Interviewer: The target is small ribosomal subunit protein bS6 from Candidatus Saccharibacteria: MEYELTVLIHPDLESDLEKPLTKVRELIKSTGGTIKNEDVWGKKKLAYRIKKEDFAVYVCFEVELPADAPLKISNTLNITDEVLRYLLVKVDEKERKALAAAKKNAGEDSEEE

The starting design is a 79-residue minibinder: GSGVLSRSELLKLYKEARKELKSPVAKGITYKDAIIVYLNFPEEKVAKNKVSFDDFLKGFKKLVAKRKDDYEKALAENQ

This is the structural model for those sequences.
């Protein structure tokens, strides 16, 4: 199952992101997940204070997770001080299947309604 | 609705908000920006996937307004 995991890293760690990122990578792997992509978006001002911080470093992971991994990741990130907040977004299987089917049928007659 | 936000749900919020504003500046708002908007609500809403369209639209409008202001300032400086 494909997910996008966005984590908000404590801004004081901007100069040493490898530490918190290694924690997140190891968490993903320990749950049976694999990392397809990791994208550092950088430090950004928050719209309101989160855990007394006005900034966070945004990092987005594209991951493949087994069915029980999302809950385990959530539970661990909730108690990970280096991570101010996270958002787990599930890639819709219907959308993936529709894309794959459309790609297969692209050379067929145009049956669009 | 299941407790984990789907990409389809987030894309729907994003596309509908872009349509609602009908602003050229809104065209420059990306999916990445939509994630940022969603994450900047109170924890009880984000953690429980309770950021409504009305909530999302409020944050989206603020982002568009900020970028519109930045764009207008840039035009004034170039004149």
């Amino acid at each position: 199952m494909e997910y996008e995991l966005t984590v908000l890293i404590h801004p004081d760690l901007e100069s040493d992101l490898e530490k918190p990122l290694t924690k997140v990578r190891e968490l993903i792997k320990s749950t049976g997940g694999t990392i397809k992509n990791e994208d550092v978006w950088g430090k950004k001002k928050l719209a309101y204070r989160i855990k007394k911080e006005d900034f966070a470093v945004y990092v987005c992971f594209e991951v493949e997770l087994p069915a029980d991994a999302p809950l385990k990741i959530s539970n661990t990130l909730n108690i990970t001080d280096e991570v101010l907040r996270y958002l787990l977004v599930k890639v819709d299987e219907k959308e993936r299947k529709a894309l794959a089917a459309a790609k297969k049928n692209a050379g067929e007659d145009s049956e669009e309604e | 609705g299941s407790g984990v936000l789907s990409r389809s749900e987030l894309l729907k919020l994003y596309k509908e908000a872009r349509k609602e504003l009908k602003s050229p500046v809104a065209k420059g708002i990306t999916y990445k920006d939509a994630i940022i908007v969603y994450l900047n609500f109170p924890e009880e809403k984000v953690a429980k996937n309770k950021v409504s369209f009305d909530d999302f639209l409020k944050g989206f409008k603020k982002l568009v307004a900020k970028r519109k202001d930045d764009y207008e300032k840039a035009l004034a400086e170039n004149q």

Where do they meet?

Designer: Mainly on the target's strands, including Glu4, Thr6, Trp41, Tyr58 and Arg85 through Val91. The binder lays its N-terminal segment and third helix there, and the following loop reaches target Ala47 and Tyr48. All structures and binding effects here are computed and may be mistaken.

Interviewer: Take L39Y. Binder Leu39, on the third helix, contacts target Thr6, Leu8, Tyr58, Arg85 and Leu87.

Designer: That is predicted to diminish binding sharply, so the starting design remains the current lead. No reliable pose emerges. Tyrosine may be too bulky for this spot.

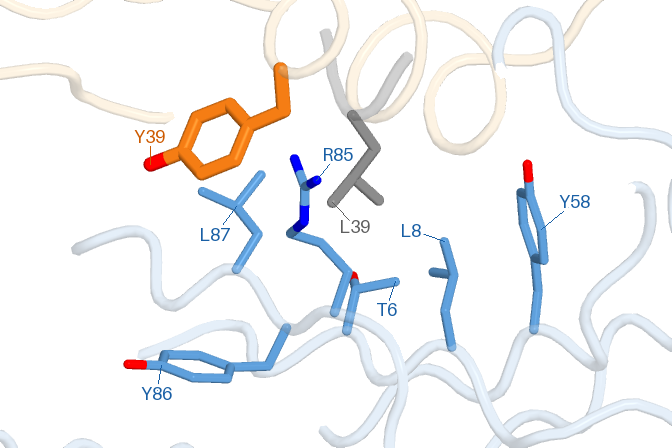
L39Y near target Thr6, Leu8, Tyr58 and Leu87, with the old side chain gray, the new one orange and target residues blue. These views use one predicted model apiece and draw its polar contacts as dashes; the description keeps to bonds found in a majority of the models.

Interviewer: What about S6E with Y14W? Ser6, in the N-terminal loop, grazes target Val89 and Lys90; Tyr14, on the first helix, has no stable contact.

Designer: This mutant ranks higher and becomes the current lead. Glu6 rests against target Lys90, and binder Leu5 adds a backbone hydrogen bond to target Leu88. Trp14 finds no steady partner. Glutamate plausibly suits the positive lysine, though neither substitution is isolated.

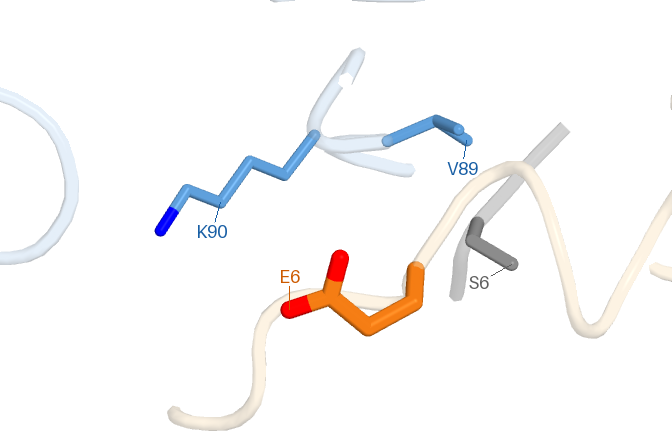
S6E beside target Val89 and Lys90.

Interviewer: Next are V4S, K15V and Y38N. Val4 touches target Tyr3, Leu88 and Lys90, Tyr38 touches target Leu87, and Lys15 has no regular partner.

Designer: It is a poorer predicted binder. Ser4 keeps only Leu88, Asn38 still meets Leu87, and Val15 brushes target Ala102. Shrinking the side chains at 4 and 38 may sacrifice nonpolar surface.

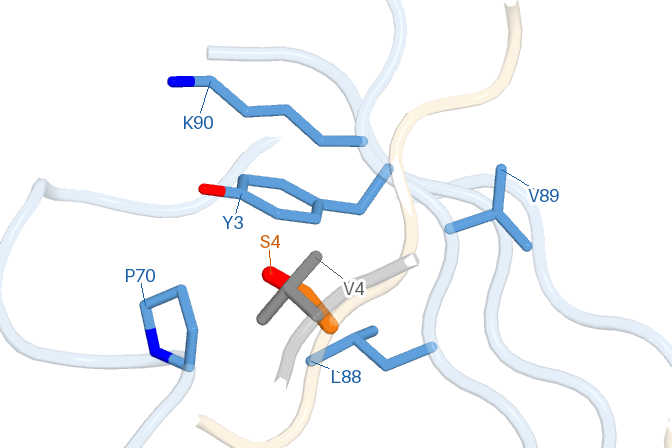
V4S with target Tyr3, Leu88 and Lys90.

Interviewer: And R7E, K32L and E43P? Arg7 and Lys32 form salt bridges with target Glu4 and Asp39, respectively. Lys32 also lies on target Trp41, while Glu43 skims target Arg85.

Designer: They are predicted to destabilize the complex severely, leaving no trustworthy pose. Glu7 would face a like charge, Leu32 cannot form a salt bridge, and proline could disturb the fourth helix. Any of these might contribute.

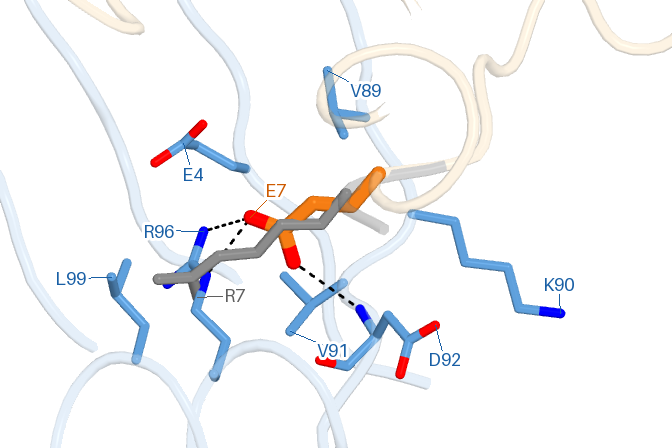
R7E near target Glu4, Val89 and Val91.

Interviewer: Consider L5W, R7P and I35L. Leu5 and Arg7 make backbone hydrogen bonds to the target strand carrying Lys90, and Leu5 contacts target Leu87 and Val89. Ile35 sits against target Thr6 and Trp41.

Designer: The mutant ranks far lower, and its placement is uncertain. Proline has no backbone amide hydrogen and tryptophan is large, so the strand pairing may suffer. The effect of Leu35 can't be separated.

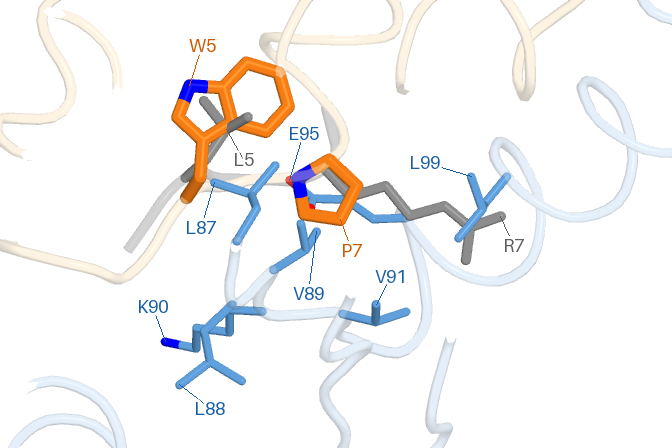
R7P and L5W along target Leu87 through Val91.

Interviewer: How does E43Q fare alone? Glu43 only lightly touches target Arg85.

Designer: It is predicted to diminish binding. Gln43 contacts Arg85 and hydrogen-bonds to the backbone of target Tyr86, but the pose moves, and binder Leu5 and Glu6 lose contacts. The negative charge may help position the binder near Arg85.

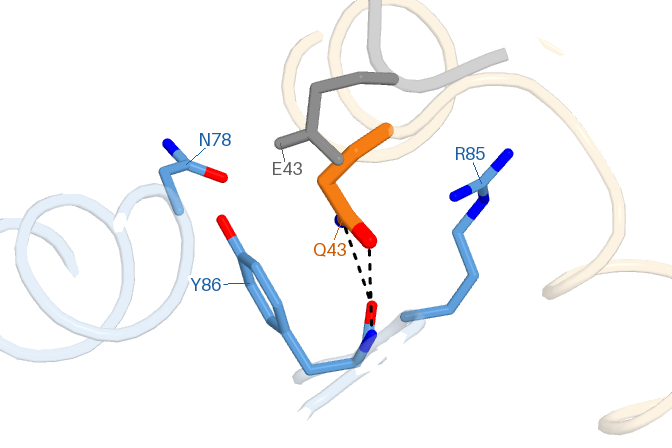
E43Q near target Arg85 and Tyr86, with the old binder overlaid on the new pose.

Interviewer: Then come L10S, K32M and I36S. Leu10 has no lasting target contact, Lys32 meets target Asp39 and Trp41, and Ile36 lies against target Trp41, Lys44 and Tyr58.

Designer: This is a much poorer predicted binder, with no dependable pose. Serine probably cannot cover the aromatic patch as Ile36 does, and methionine removes the charge at 32.

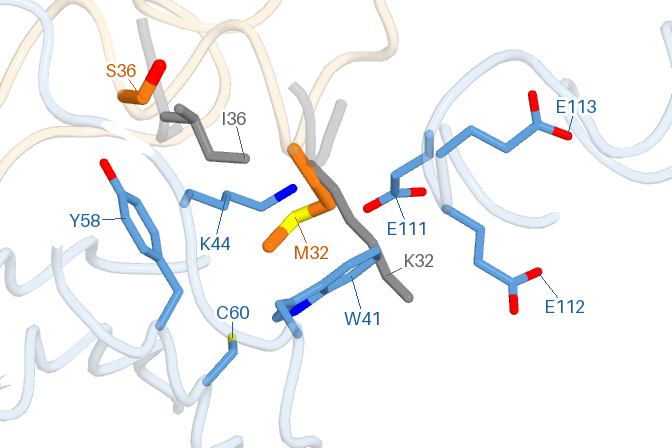
K32M and I36S near target Trp41, Lys44 and Tyr58.

Interviewer: What of K32F by itself, replacing the lysine that meets target Asp39 and Trp41?

Designer: It ranks lower. Phe32 reaches target Trp41 and Tyr58, but the salt bridge goes, the binder shifts and its N-terminal segment loses contacts. Aromatic packing apparently doesn't make up for that.

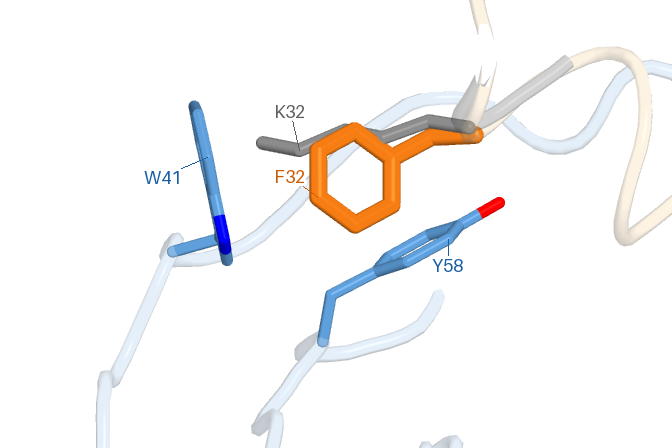
K32F with target Trp41 and Tyr58, the old binder superposed on the new pose.

Interviewer: Now L39N, at the leucine nestled among target Thr6, Leu8, Tyr58, Arg85 and Leu87.

Designer: Asparagine is predicted to destabilize the complex greatly. It keeps the backbone hydrogen bond to Arg85 and touches Leu87, but loses the other packing. Alongside the tyrosine result, this suggests the pocket wants leucine's shape and nonpolar character.

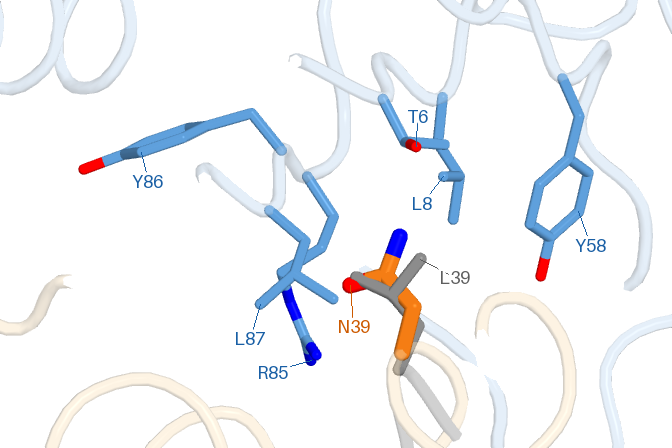
L39N among target Thr6, Leu8, Tyr58, Arg85 and Leu87.

Interviewer: And T30K, Y31N and P42W? Thr30 has no steady partner, Tyr31 hydrogen-bonds to target Glu4, and Pro42 rests on target Tyr48.

Designer: That mutant ranks much lower, and no clear pose forms. Asparagine may be too short to reach Glu4, and replacing proline could reshape the binder's loop.

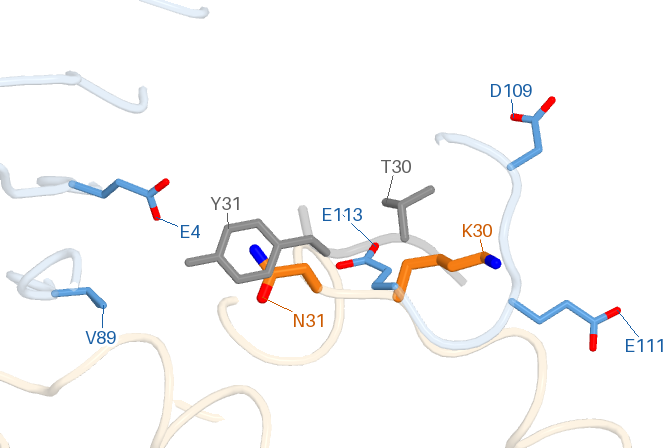
Y31N and T30K near target Glu4 and Val89.

Interviewer: What does G1N do? Gly1, at the binder's tip, makes no consistent contact.

Designer: It ranks about the same, so the current lead stays. Asn1 finds no partner either, which probably explains the indifference.

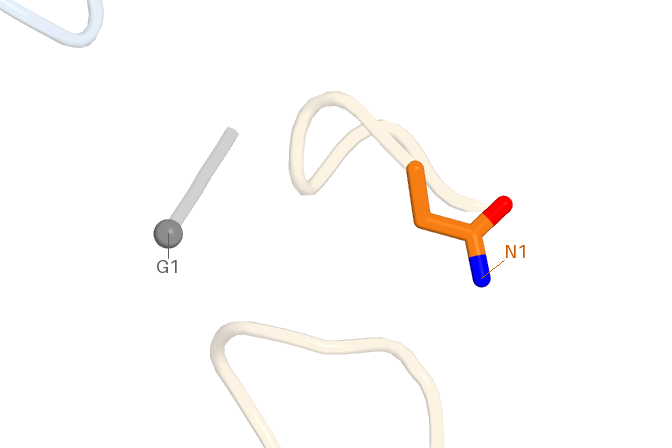
G1N with the old binder overlaid on the new pose and no target residue close enough to draw.

Interviewer: Take E6S, T30L and I35T. Glu6 touches target Lys90, Thr30 nothing steadily, and Ile35 target Thr6 and Trp41.

Designer: Together they are predicted to diminish binding. Thr35 keeps its partners and Leu30 gains none, while Ser6 merely grazes Lys90 and binder Leu5 loses its hydrogen bond to target Leu88. That fits a role for Glu6, though the smaller, more polar Thr35 may also cost something.

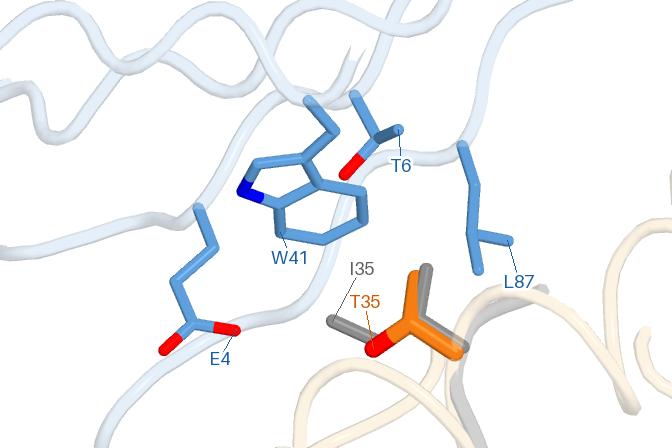
I35T near target Thr6, Trp41 and Leu87.

Interviewer: How about L39Y with N40S and F41E? Leu39 fills its pocket, Asn40 hydrogen-bonds to target Tyr58 and the Ala47 backbone, and Phe41's backbone bonds to target Arg85.

Designer: The result is a far poorer predicted binder. In a shifted pose, Tyr39 retains only Arg85 and Leu87, Ser40 touches target Tyr48 instead of making those hydrogen bonds, and Glu41 loses the backbone bond. The pocket and neighboring loop both seem disrupted.

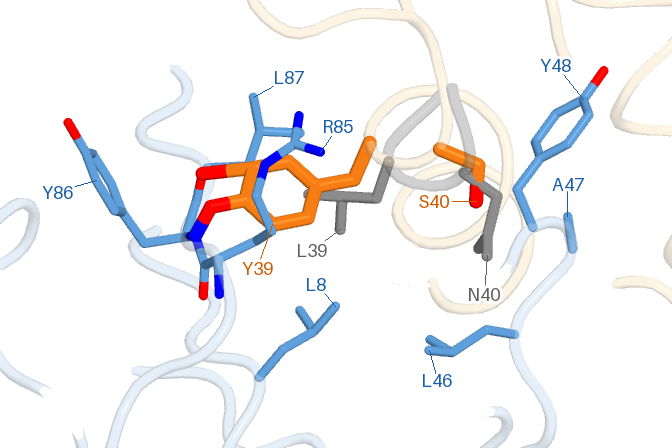
L39Y and N40S near target Ala47, Tyr48, Arg85 and Leu87.

Interviewer: And Y31N with K32A? Tyr31 engages target Glu4, and Lys32 target Asp39 and Trp41.

Designer: The pair is predicted to destabilize the complex badly, with no convincing pose. Both replacements are shorter, so the third helix likely loses its polar anchors at this end.

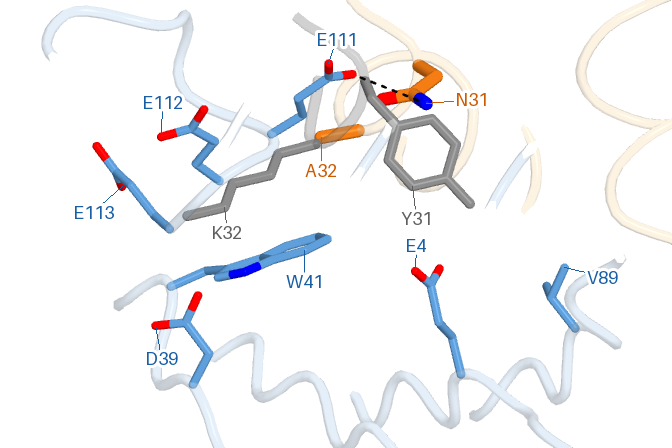
K32A and Y31N near target Glu4, Asp39 and Trp41.

Interviewer: Consider F41Q. Phe41, in the loop after the third helix, hydrogen-bonds through its backbone to target Arg85.

Designer: Glutamine is predicted to boost binding, and this becomes the current lead. The backbone bond persists. Binder Arg7 gains a salt bridge to target Glu95 and Leu39 reaches target Tyr86, while Pro42 and Val46 lose contacts. The ring appears dispensable, but Gln41's own contacts don't explain the gain.

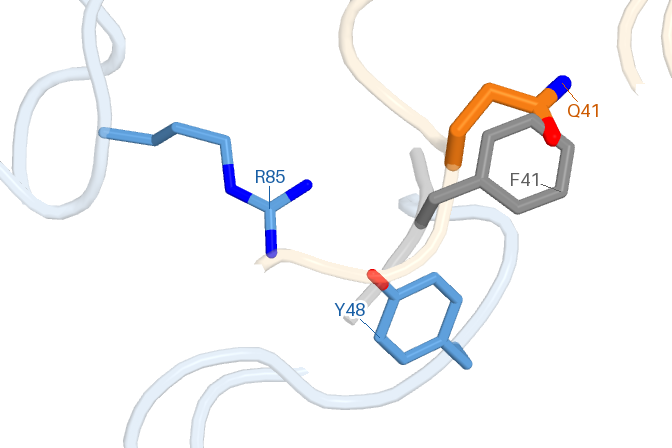
F41Q beside target Tyr48 and Arg85.

Interviewer: Next are W14Y, I35S and V46K. Trp14 now touches target Glu111, Ile35 lies on target Thr6 and Trp41, and Val46 skims target Arg85 and Leu87.

Designer: This ranks lower. Tyr14 and Lys46 have no steady contacts, and Ser35 only brushes Leu87. Lost nonpolar packing at 35 is one plausible cause.

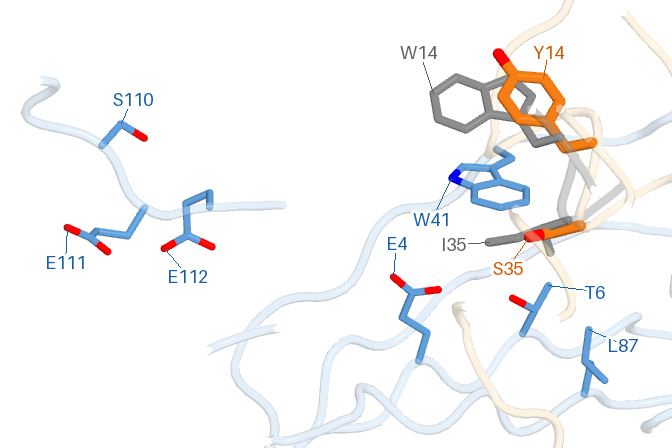
I35S and W14Y with target Thr6, Trp41, Leu87 and Glu111.

Interviewer: What about K15R? Lys15, on the first helix, has no regular partner.

Designer: Predicted binding is essentially unchanged, and the substitution isn't kept. Arg15 just grazes target Leu99, probably too lightly to matter.

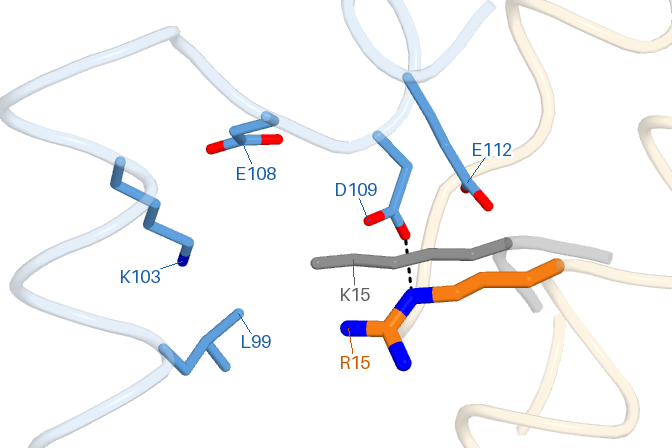
K15R near target Leu99 and Lys103.

Interviewer: And K15R combined with G28T, on the second helix, and N49L, in a loop? None of the old residues contacts the target steadily.

Designer: That is a better predicted binder and becomes the current lead. Arg15 brushes target Ala98, Leu99 and Ala102, Leu49 skims target Leu87, and Thr28 has no partner. Binder Pro42 and Val46 regain their contacts, though Arg7 loses its Glu95 salt bridge. Since K15R alone changes little, the other substitutions probably contribute, perhaps by steadying the binder's fold.

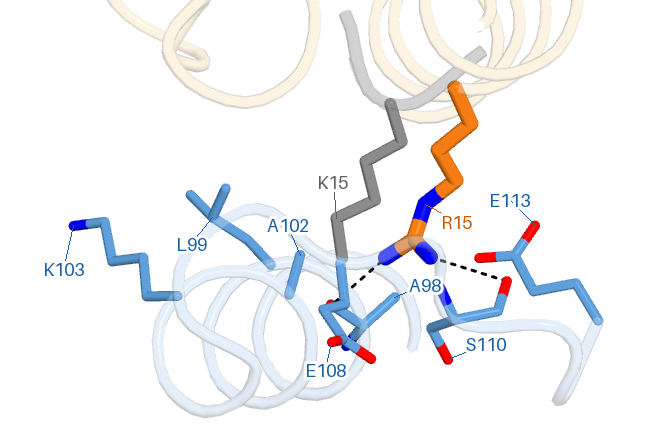
K15R near target Ala98, Leu99 and Ala102.

Interviewer: Then L5G, L39H and E43K? Leu5 lies on target Leu87 and Val89, Leu39 occupies its pocket, and Glu43 now forms a salt bridge with target Arg85.

Designer: They are predicted to diminish binding heavily. Gly5 keeps only a backbone bond to target Lys90, His39 loses target Thr6, and Lys43 sits near the like charge of target Lys51. Lost packing and repulsion probably combine.

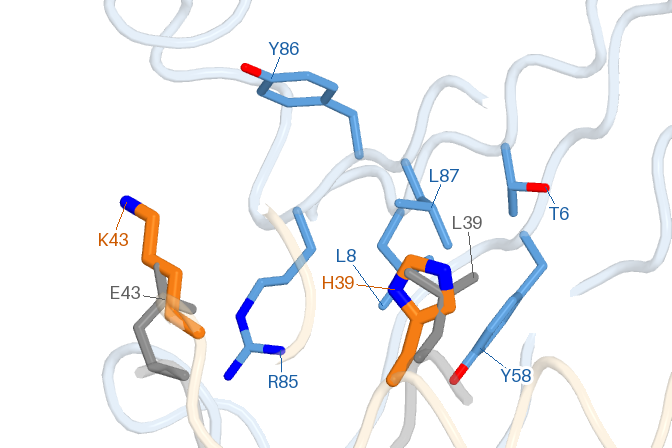
L39H and E43K near target Thr6, Leu8, Arg85 and Leu87.

Interviewer: Which design comes out best overall?

Designer: The one carrying S6E, Y14W, K15R, G28T, F41Q and N49L. It ranks far higher than the start, with a confidently modelled interface: GSGVLERSELLKLWREARKELKSPVAKTITYKDAIIVYLNQPEEKVAKLKVSFDDFLKGFKKLVAKRKDDYEKALAENQ

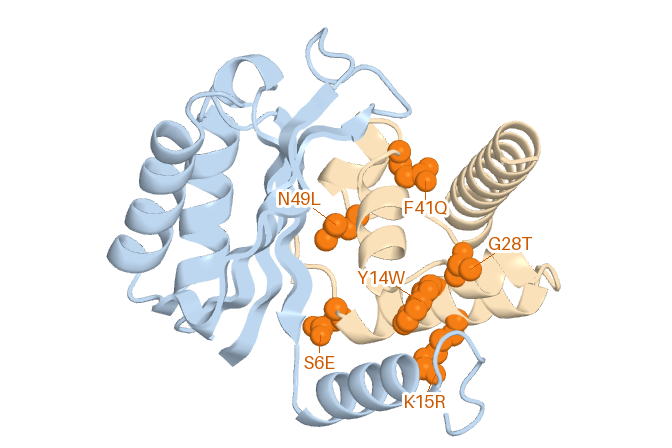
The final complex, with the target pale blue, the binder pale orange and side chains differing from the start as orange spheres.

Interviewer: What does this target want from a binder?

Designer: The predictions favor nonpolar packing on its strands, bordered by polar anchors. Binder Leu39 is the clearest case, fitting against target Thr6, Leu8, Arg85 and Leu87. Ile35 and Ile36 cover target Trp41, while Val4, Leu5 and Arg7 follow the strand around target Lys90, the latter two through backbone hydrogen bonds.

At the edges, they favor binder Arg7 and Tyr31 facing target Glu4, lysine at 32, Asn40 bonding to target Ala47 and Tyr58, glutamine at 41, and glutamates at 6 and 43 near target Lys90 and Arg85. Many of these preferences come from combined substitutions, so they are tentative. The predictions argue against bulky or polar residues at 39, small polar ones at 35 and 36, proline in the strand-pairing segment, and removing or reversing the charges at 7, 32 and 43.